Nanobody design against 6-carboxy-5,6,7,8-tetrahydropterin synthase

The target is 6-carboxy-5,6,7,8-tetrahydropterin synthase from Curtobacterium, possibly a single domain of it.

Target sequence: MKHSLTRSFRFEAAHVLPWHRGKCSRLHGHSYRLEVTITGPLDVNGIVTDFGEIRQIVDAHVVQVLDHTYLNDRFDNPTVELVASWVFETLEPHLRGLTSVRMWETADSSVAVHR

Starting nanobody: QVQLQESGGGLVQAGGSLRLSCAASGTIDSRYIAGWYRQAPGKEREFVATILSPRGTEYADSVKGRFTISRDNAKNTVYLQMNSLKPEDTAVYYCAVKGFLSEDFDYWGQGTQVTVSS

Modelled complex:
Amino acid sequence: MKHSLTRSFRFEAAHVLPWHRGKCSRLHGHSYRLEVTITGPLDVNGIVTDFGEIRQIVDAHVVQVLDHTYLNDRFDNPTVELVASWVFETLEPHLRGLTSVRMWETADSSVAVHR
Amino acid sequence: QVQLQESGGGLVQAGGSLRLSCAASGTIDSRYIAGWYRQAPGKEREFVATILSPRGTEYADSVKGRFTISRDNAKNTVYLQMNSLKPEDTAVYYCAVKGFLSEDFDYWGQGTQVTVSS
């Protein structure tokens, strides 16, 4: 039996997608929701990993880096798909058992990156 | 919550330059998108430029290469450097600010007149 942990994070960032036909072709911001999922065996204390450790790692490597920033400074094409891929790649060396990253650009729509 | 006051407008000959300033009464920082719009008599207000950060700028095609938007967050001020001015740049120029997540600009200045003579 495998156990999965999911922790949620939020950050706000601005971007522009000049090729887009809608509002995304203009400079604008979003409130992003980020879900990070780790899967693995239970340790001797009956946990997969510590939620506080997940928080510290994701805050330091993702949230503090992206929050209140202009995403085009870091990404050539900051679609939610490509930002989510970057988040997965950034977290993978720090979070053993990372299985997915899900990002929400709106309340109703998300993108997931899986191992 | 934010009050905006433009200055620096005036009369200038074609080919000349002006620098517009927009002073904000409240803090405008990285959580705000600032911009300039303009309106000539009998025409709709049109987009000129927006800025979030030094590299996060956007310009109307008609002003690219001639106008530069900038901001000084320490002074709560947004600037528009207008070079190589043309008679068709004649308009009232408005400073505007919106929150990061706002769909529309919520705060507008009273405007400053720019007149470019041929």

The target site spans strand residues E12 to A14 and H28 to S31, loop residues V16, R26, L27, H68 and Y70, and helix residues S25 and D73. All structures and binding outcomes here come from computed models, not measurements. Numbering runs sequentially along each chain rather than following an antibody scheme.

Every edit is in the binder, and each mutant is built on and compared with the reference, the best design so far. The first reference is the starting nanobody, which cannot be placed reliably on the target.

1. For I to L at position 33 (CDR1) with L to D at position 52 (CDR2), we'd expect weaker binding than the reference's. One edit reshapes a hydrophobic side chain, and the other trades one for a charge. Neither design docks convincingly, so contacts cannot explain the drop.

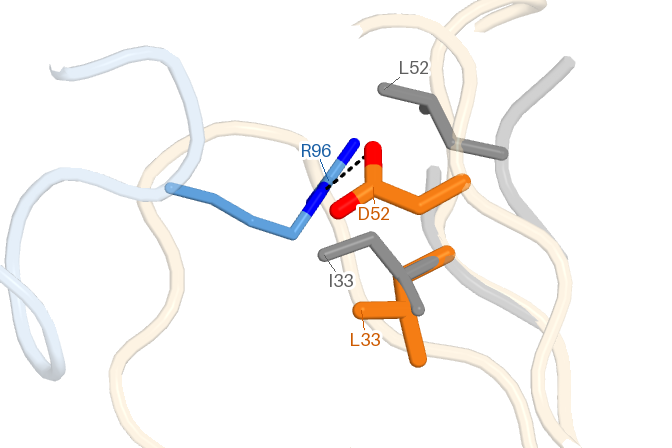
I to L at 33 and L to D at 52 near target R96, with the old binder overlaid on the new pose, old side chains gray, new ones orange and target residues blue. Here and below, any dashes link polar atoms that lie close in one sampled model; the description keeps to bonds found in a majority of the models.

2. Per the model, binding after F to T at position 100 and L to N at position 101 moves downward. Neighboring hydrophobic residues in CDR3 become small and polar. Lost nonpolar surface may be the cost, but there is no dependable pose to check.

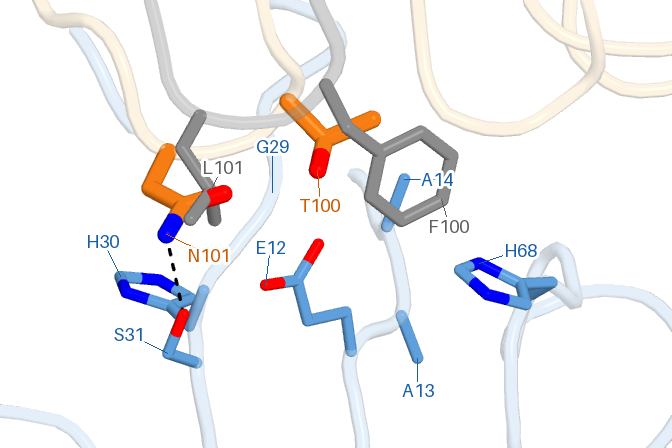
F to T at 100 and L to N at 101, with target E12 to A14, G29 to S31 and H68.

3. Next is R to K at position 31 (CDR1) with L to N at position 101. Predicted outcome: loss of affinity. The lysine keeps the positive charge but lacks arginine's flat guanidinium group. Binder N101 recurs from mutant 2, though without a settled pose or a lone edit it cannot be blamed.

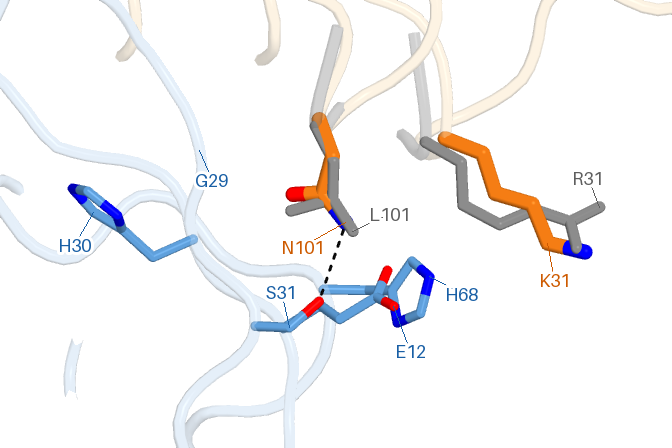
R to K at 31 and L to N at 101, with target E12, G29 to S31 and H68.

4. With L to I at position 52 and E to I at position 58, predicted affinity probably sinks below the reference's. CDR2 gains β-branched hydrophobic residues and loses an acid. The binder's placement stays uncertain.

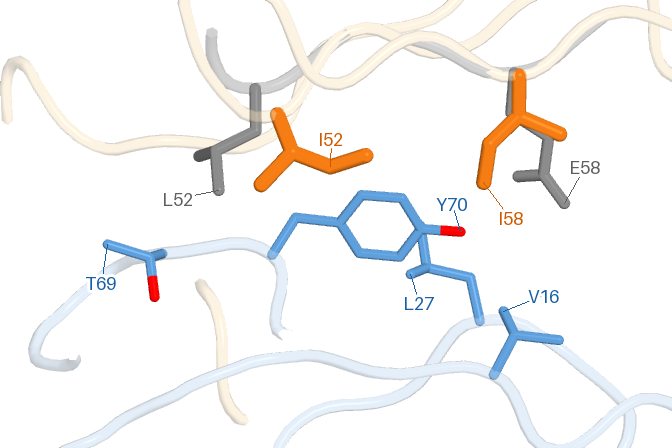
L to I at 52 and E to I at 58 in an overlay, with target V16, L27, T69 and Y70.

5. Binding-wise, the mutant with S to P at position 53 and L to H at position 101 is predicted to be impaired. Proline beside the binder's existing P54 could stiffen CDR2, while histidine makes CDR3 more polar. No trustworthy complex shows which matters.

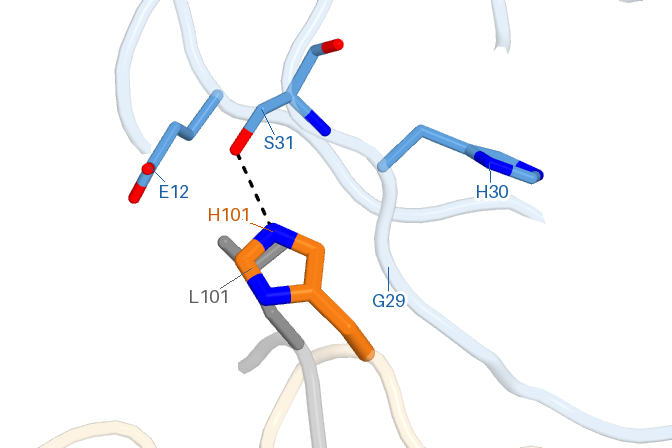
L to H at 101, with target E12, G29, H30 and S31.

6. Consider L to Y at position 52 with G to D at position 56, which tends to worsen modeled binding. Both edits add bulk to CDR2, and replacing glycine restricts the backbone. Docking remains too uncertain to identify a clash.

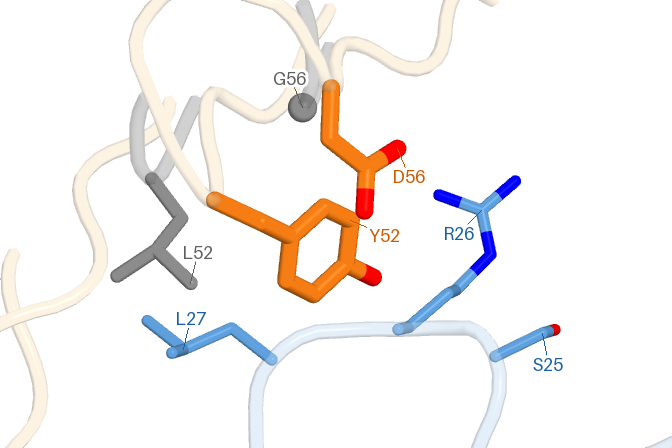
L to Y at 52 and G to D at 56 in an overlay, with target S25, R26 and L27.

7. For E to N at position 58 with K to S at position 98, we'd expect binding to fall short of the reference's. CDR2 loses a negative charge and the base of CDR3 a positive one, leaving net charge unchanged. There are no reliable contacts to interpret.

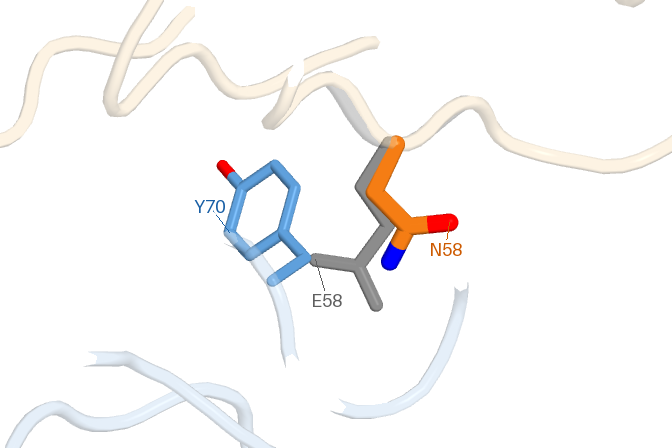
E to N at 58 in an overlay, with target Y70.

8. After I to A at position 33 and S to D at position 53, modeled binding moves downward. The edits trim hydrophobic surface from CDR1 and add an acid to CDR2. The pose is again unresolved, as is the cause.

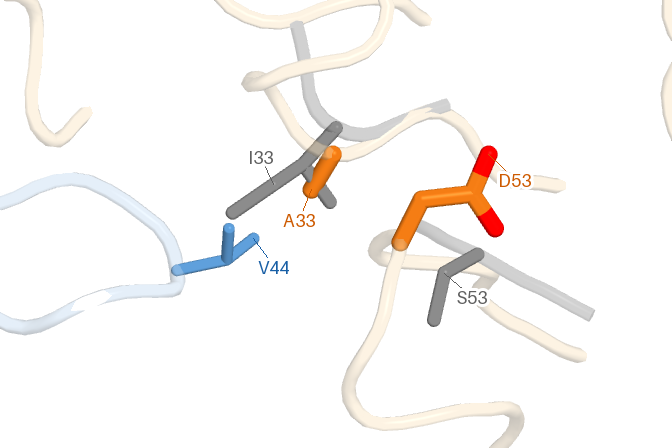
I to A at 33 and S to D at 53 in an overlay, with target V44.

9. Next is I to S at position 51 with G to F at position 56, both in CDR2. Predicted outcome: lower affinity. Position 51 usually faces a nanobody's core, so serine may loosen the loop's support, but no firm pose backs this up. The starting design remains the reference.

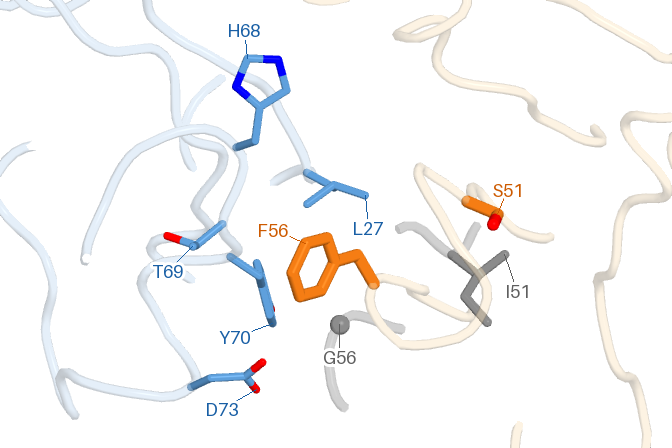
I to S at 51 and G to F at 56, with target L27, H68, T69, Y70 and D73.

10. With G to R at position 99 and E to D at position 103, both in CDR3, predicted affinity rises far above the reference's. A credible pose now appears. Binder D103, a shorter acid than before, forms a salt bridge with target K23, while binder R99 makes no consistent target contact. Replacing a flexible glycine may help set the loop's shape, but the edits' contributions cannot be separated. Both carry forward in the new reference.

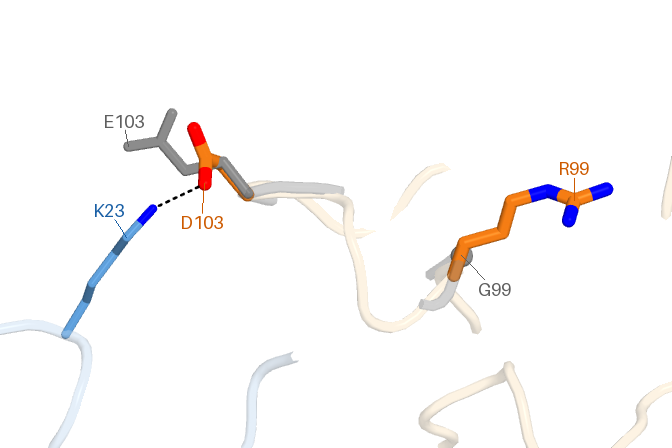
G to R at 99 and E to D at 103, with target K23.

11. Binding-wise, the mutant with F to Y at position 100 and L to I at position 101 is predicted to be improved. Binder F100 lies against target E12, A13, A14 and G29, with a main-chain hydrogen bond to G29. Y100 keeps all of this and adds hydrogen bonding to the backbone of target E12 and A13, presumably through its hydroxyl. Binder L101 touches target E12, G29 and H30, whereas I101 touches only H30. The added bonding is a plausible source of the gain, though tyrosine is not tested alone. This mutant becomes the reference.

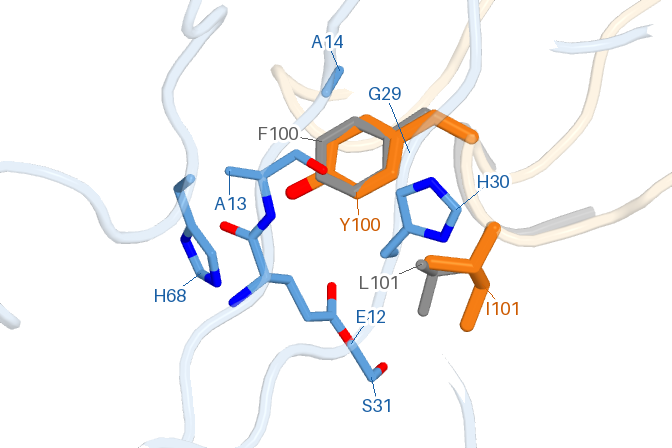
F to Y at 100 and L to I at 101, with target E12 to A14, G29 to S31 and H68.

12. Consider E to M at position 58 with Y to Q at position 100, which sharply worsens modeled binding. In the reference, binder E58 rests against target R26 and L27, forming a salt bridge with R26 and a hydrogen bond to the L27 backbone. Methionine has similar reach but no charge, and glutamine lacks Y100's broad ring. The mutant no longer docks reliably, perhaps because both anchors are disturbed.

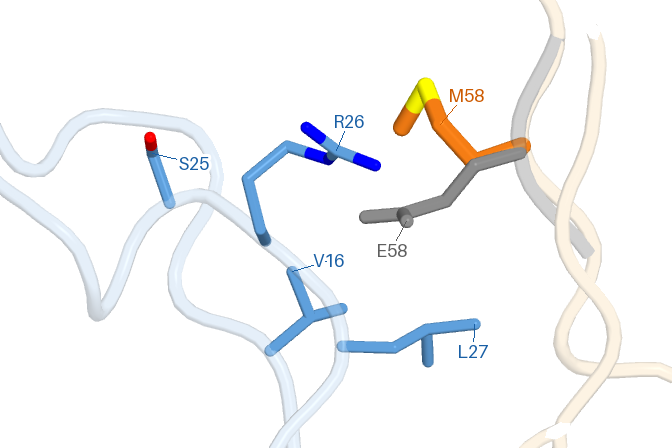
E to M at 58, overlaid on the reference pose, with target V16, S25, R26 and L27.

13. For E to G at position 58 with Y to V at position 100, we'd expect much weaker binding than the reference's. The pose is lost. Glycine offers nothing to target R26, and valine, though hydrophobic, is probably too short to cover target E12 to A14 and has no hydroxyl.

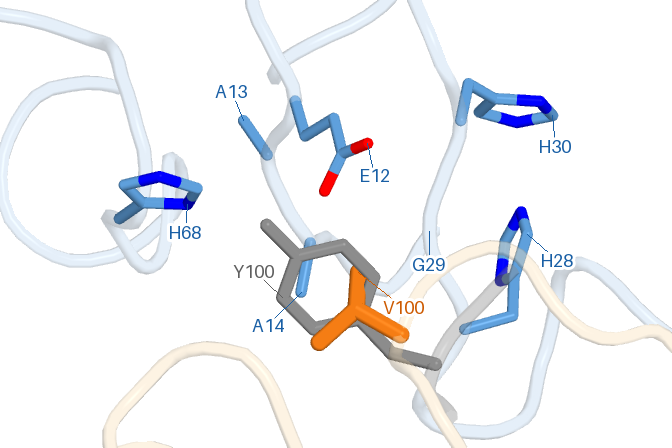
Y to V at 100, with target E12 to A14, H28 to H30 and H68.

14. Per the model, binding after R to K at position 55 and G to N at position 56 moves steeply downward. In the reference's CDR2, R55 forms a salt bridge with target D73, and G56 just grazes target L27 and Y70. The mutant has no settled placement despite keeping the charge. Lysine may miss arginine's bonding geometry, or asparagine may crowd the loop.

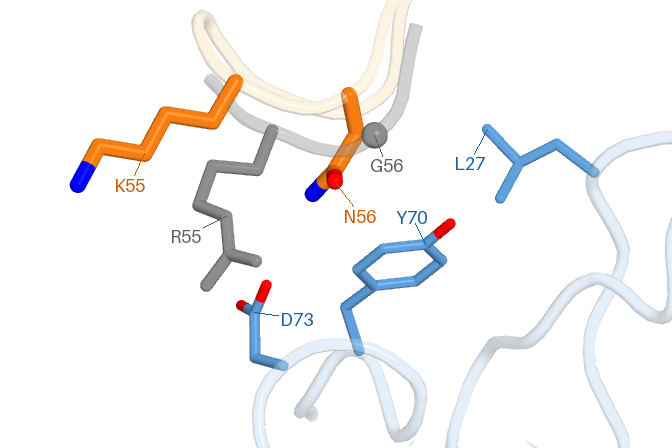
R to K at 55 and G to N at 56, with target L27, Y70 and D73.

15. Next is R to Y at position 31 with G to Y at position 56. Predicted outcome: a large loss of affinity. Binder R31 leans on target H68 in the reference, and the mutant has no dependable pose. With G56 already close to target L27 and Y70, there may be no room for a ring, although the CDR1 edit could equally be responsible.

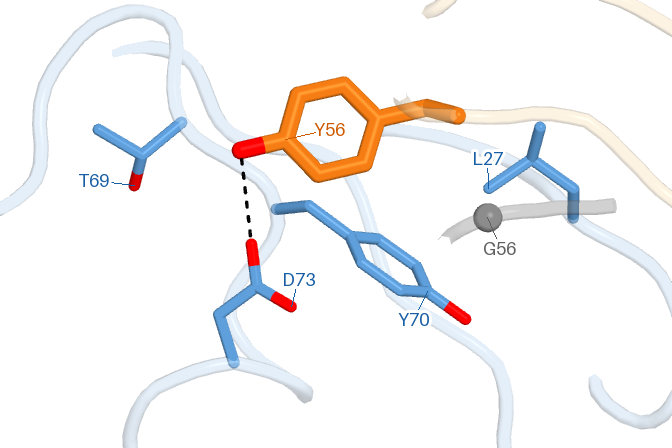
G to Y at 56, with target L27, T69, Y70 and D73.

16. With L to Q at position 52 and E to T at position 58, predicted affinity sinks far below the reference's. Binder L52 sits against the ring of target Y70, a contact that polar glutamine probably suits less well. Short, neutral threonine cannot replace the salt bridge to target R26. The docking becomes uncertain.

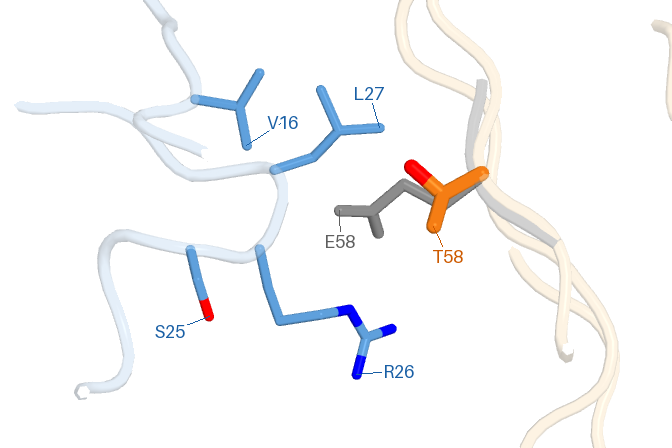
E to T at 58, overlaid on the reference pose, with target V16, S25, R26 and L27.

17. Binding-wise, the mutant with L to R at position 52 and S to A at position 53 is predicted to be badly impaired. No reliable pose survives. Binder S53 only brushes target Y70 and D73, so the long, charged arginine replacing leucine beside Y70 is the likelier cause, though it is not isolated.

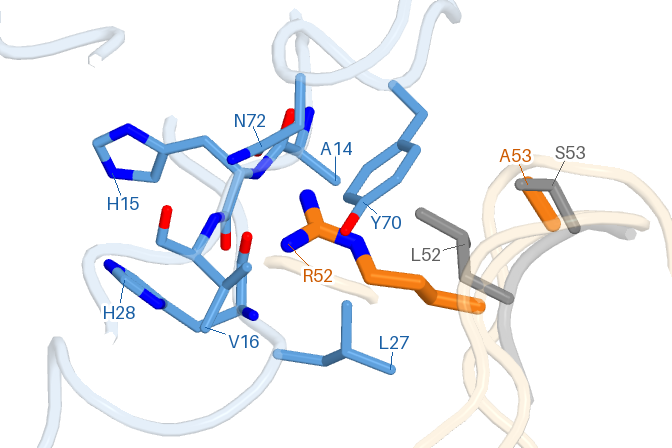
L to R at 52 and S to A at 53, overlaid on the reference pose, with target A14 to V16, L27, H28, Y70 and N72.

18. Consider G to N at position 56 with Y to H at position 100, which greatly worsens modeled binding. The placement is again lost. Histidine is aromatic but probably too short to reproduce tyrosine's bonding to target E12 and A13. Binder N56, shared with mutant 14, may also crowd target L27 and Y70.

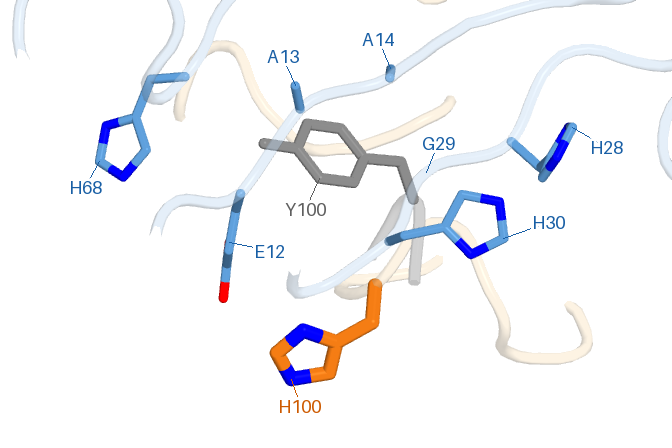
Y to H at 100, overlaid on the reference pose, with target E12 to A14, H28 to H30 and H68.

The best design is mutant 11, carrying G to R at position 99, F to Y at position 100, L to I at position 101 and E to D at position 103. It is predicted to bind far better than the start, with moderate confidence in its interface.

Final sequence: QVQLQESGGGLVQAGGSLRLSCAASGTIDSRYIAGWYRQAPGKEREFVATILSPRGTEYADSVKGRFTISRDNAKNTVYLQMNSLKPEDTAVYYCAVKRYISDDFDYWGQGTQVTVSS

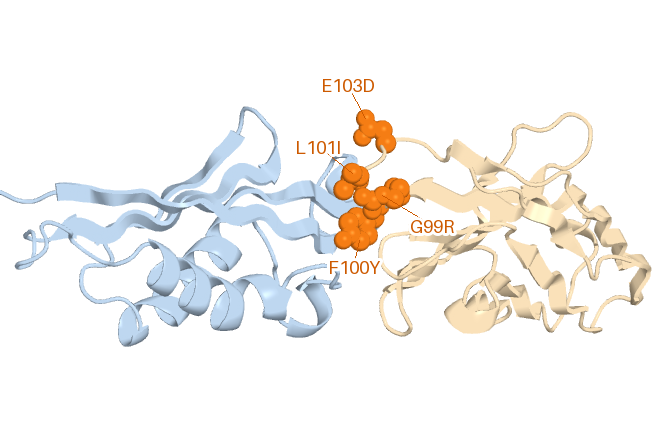
The whole final complex, with the target pale blue, the binder pale orange and side chains that differ from the start as orange spheres.

The predictions favor a binder whose CDR3 lays an aromatic ring against target E12 to A14 and G29, preferably Y100 with its hydrogen bonding to the target backbone. Beside it, binder I101 contacts target H30, and binder R99 forms a salt bridge with target E12 in the final model. Binder D103 is retained, but its bridge to target K23 does not appear there.

Elsewhere the models favor complementary charges in CDR2, with binder E58 facing target R26 and binder R55 facing target D73. Hydrophobic binder residues fill out the interface: L52 against target Y70, I33 against target L27 and framework F47 against target R26. Binder R31 adds a contact with target H68.

The predictions argue against removing the acid at binder position 58, replacing the leucine at 52, putting a side chain on the glycine at 56, or using anything smaller than phenylalanine at 100. Since every edit is tested with a partner, each of these single-position preferences remains an inference.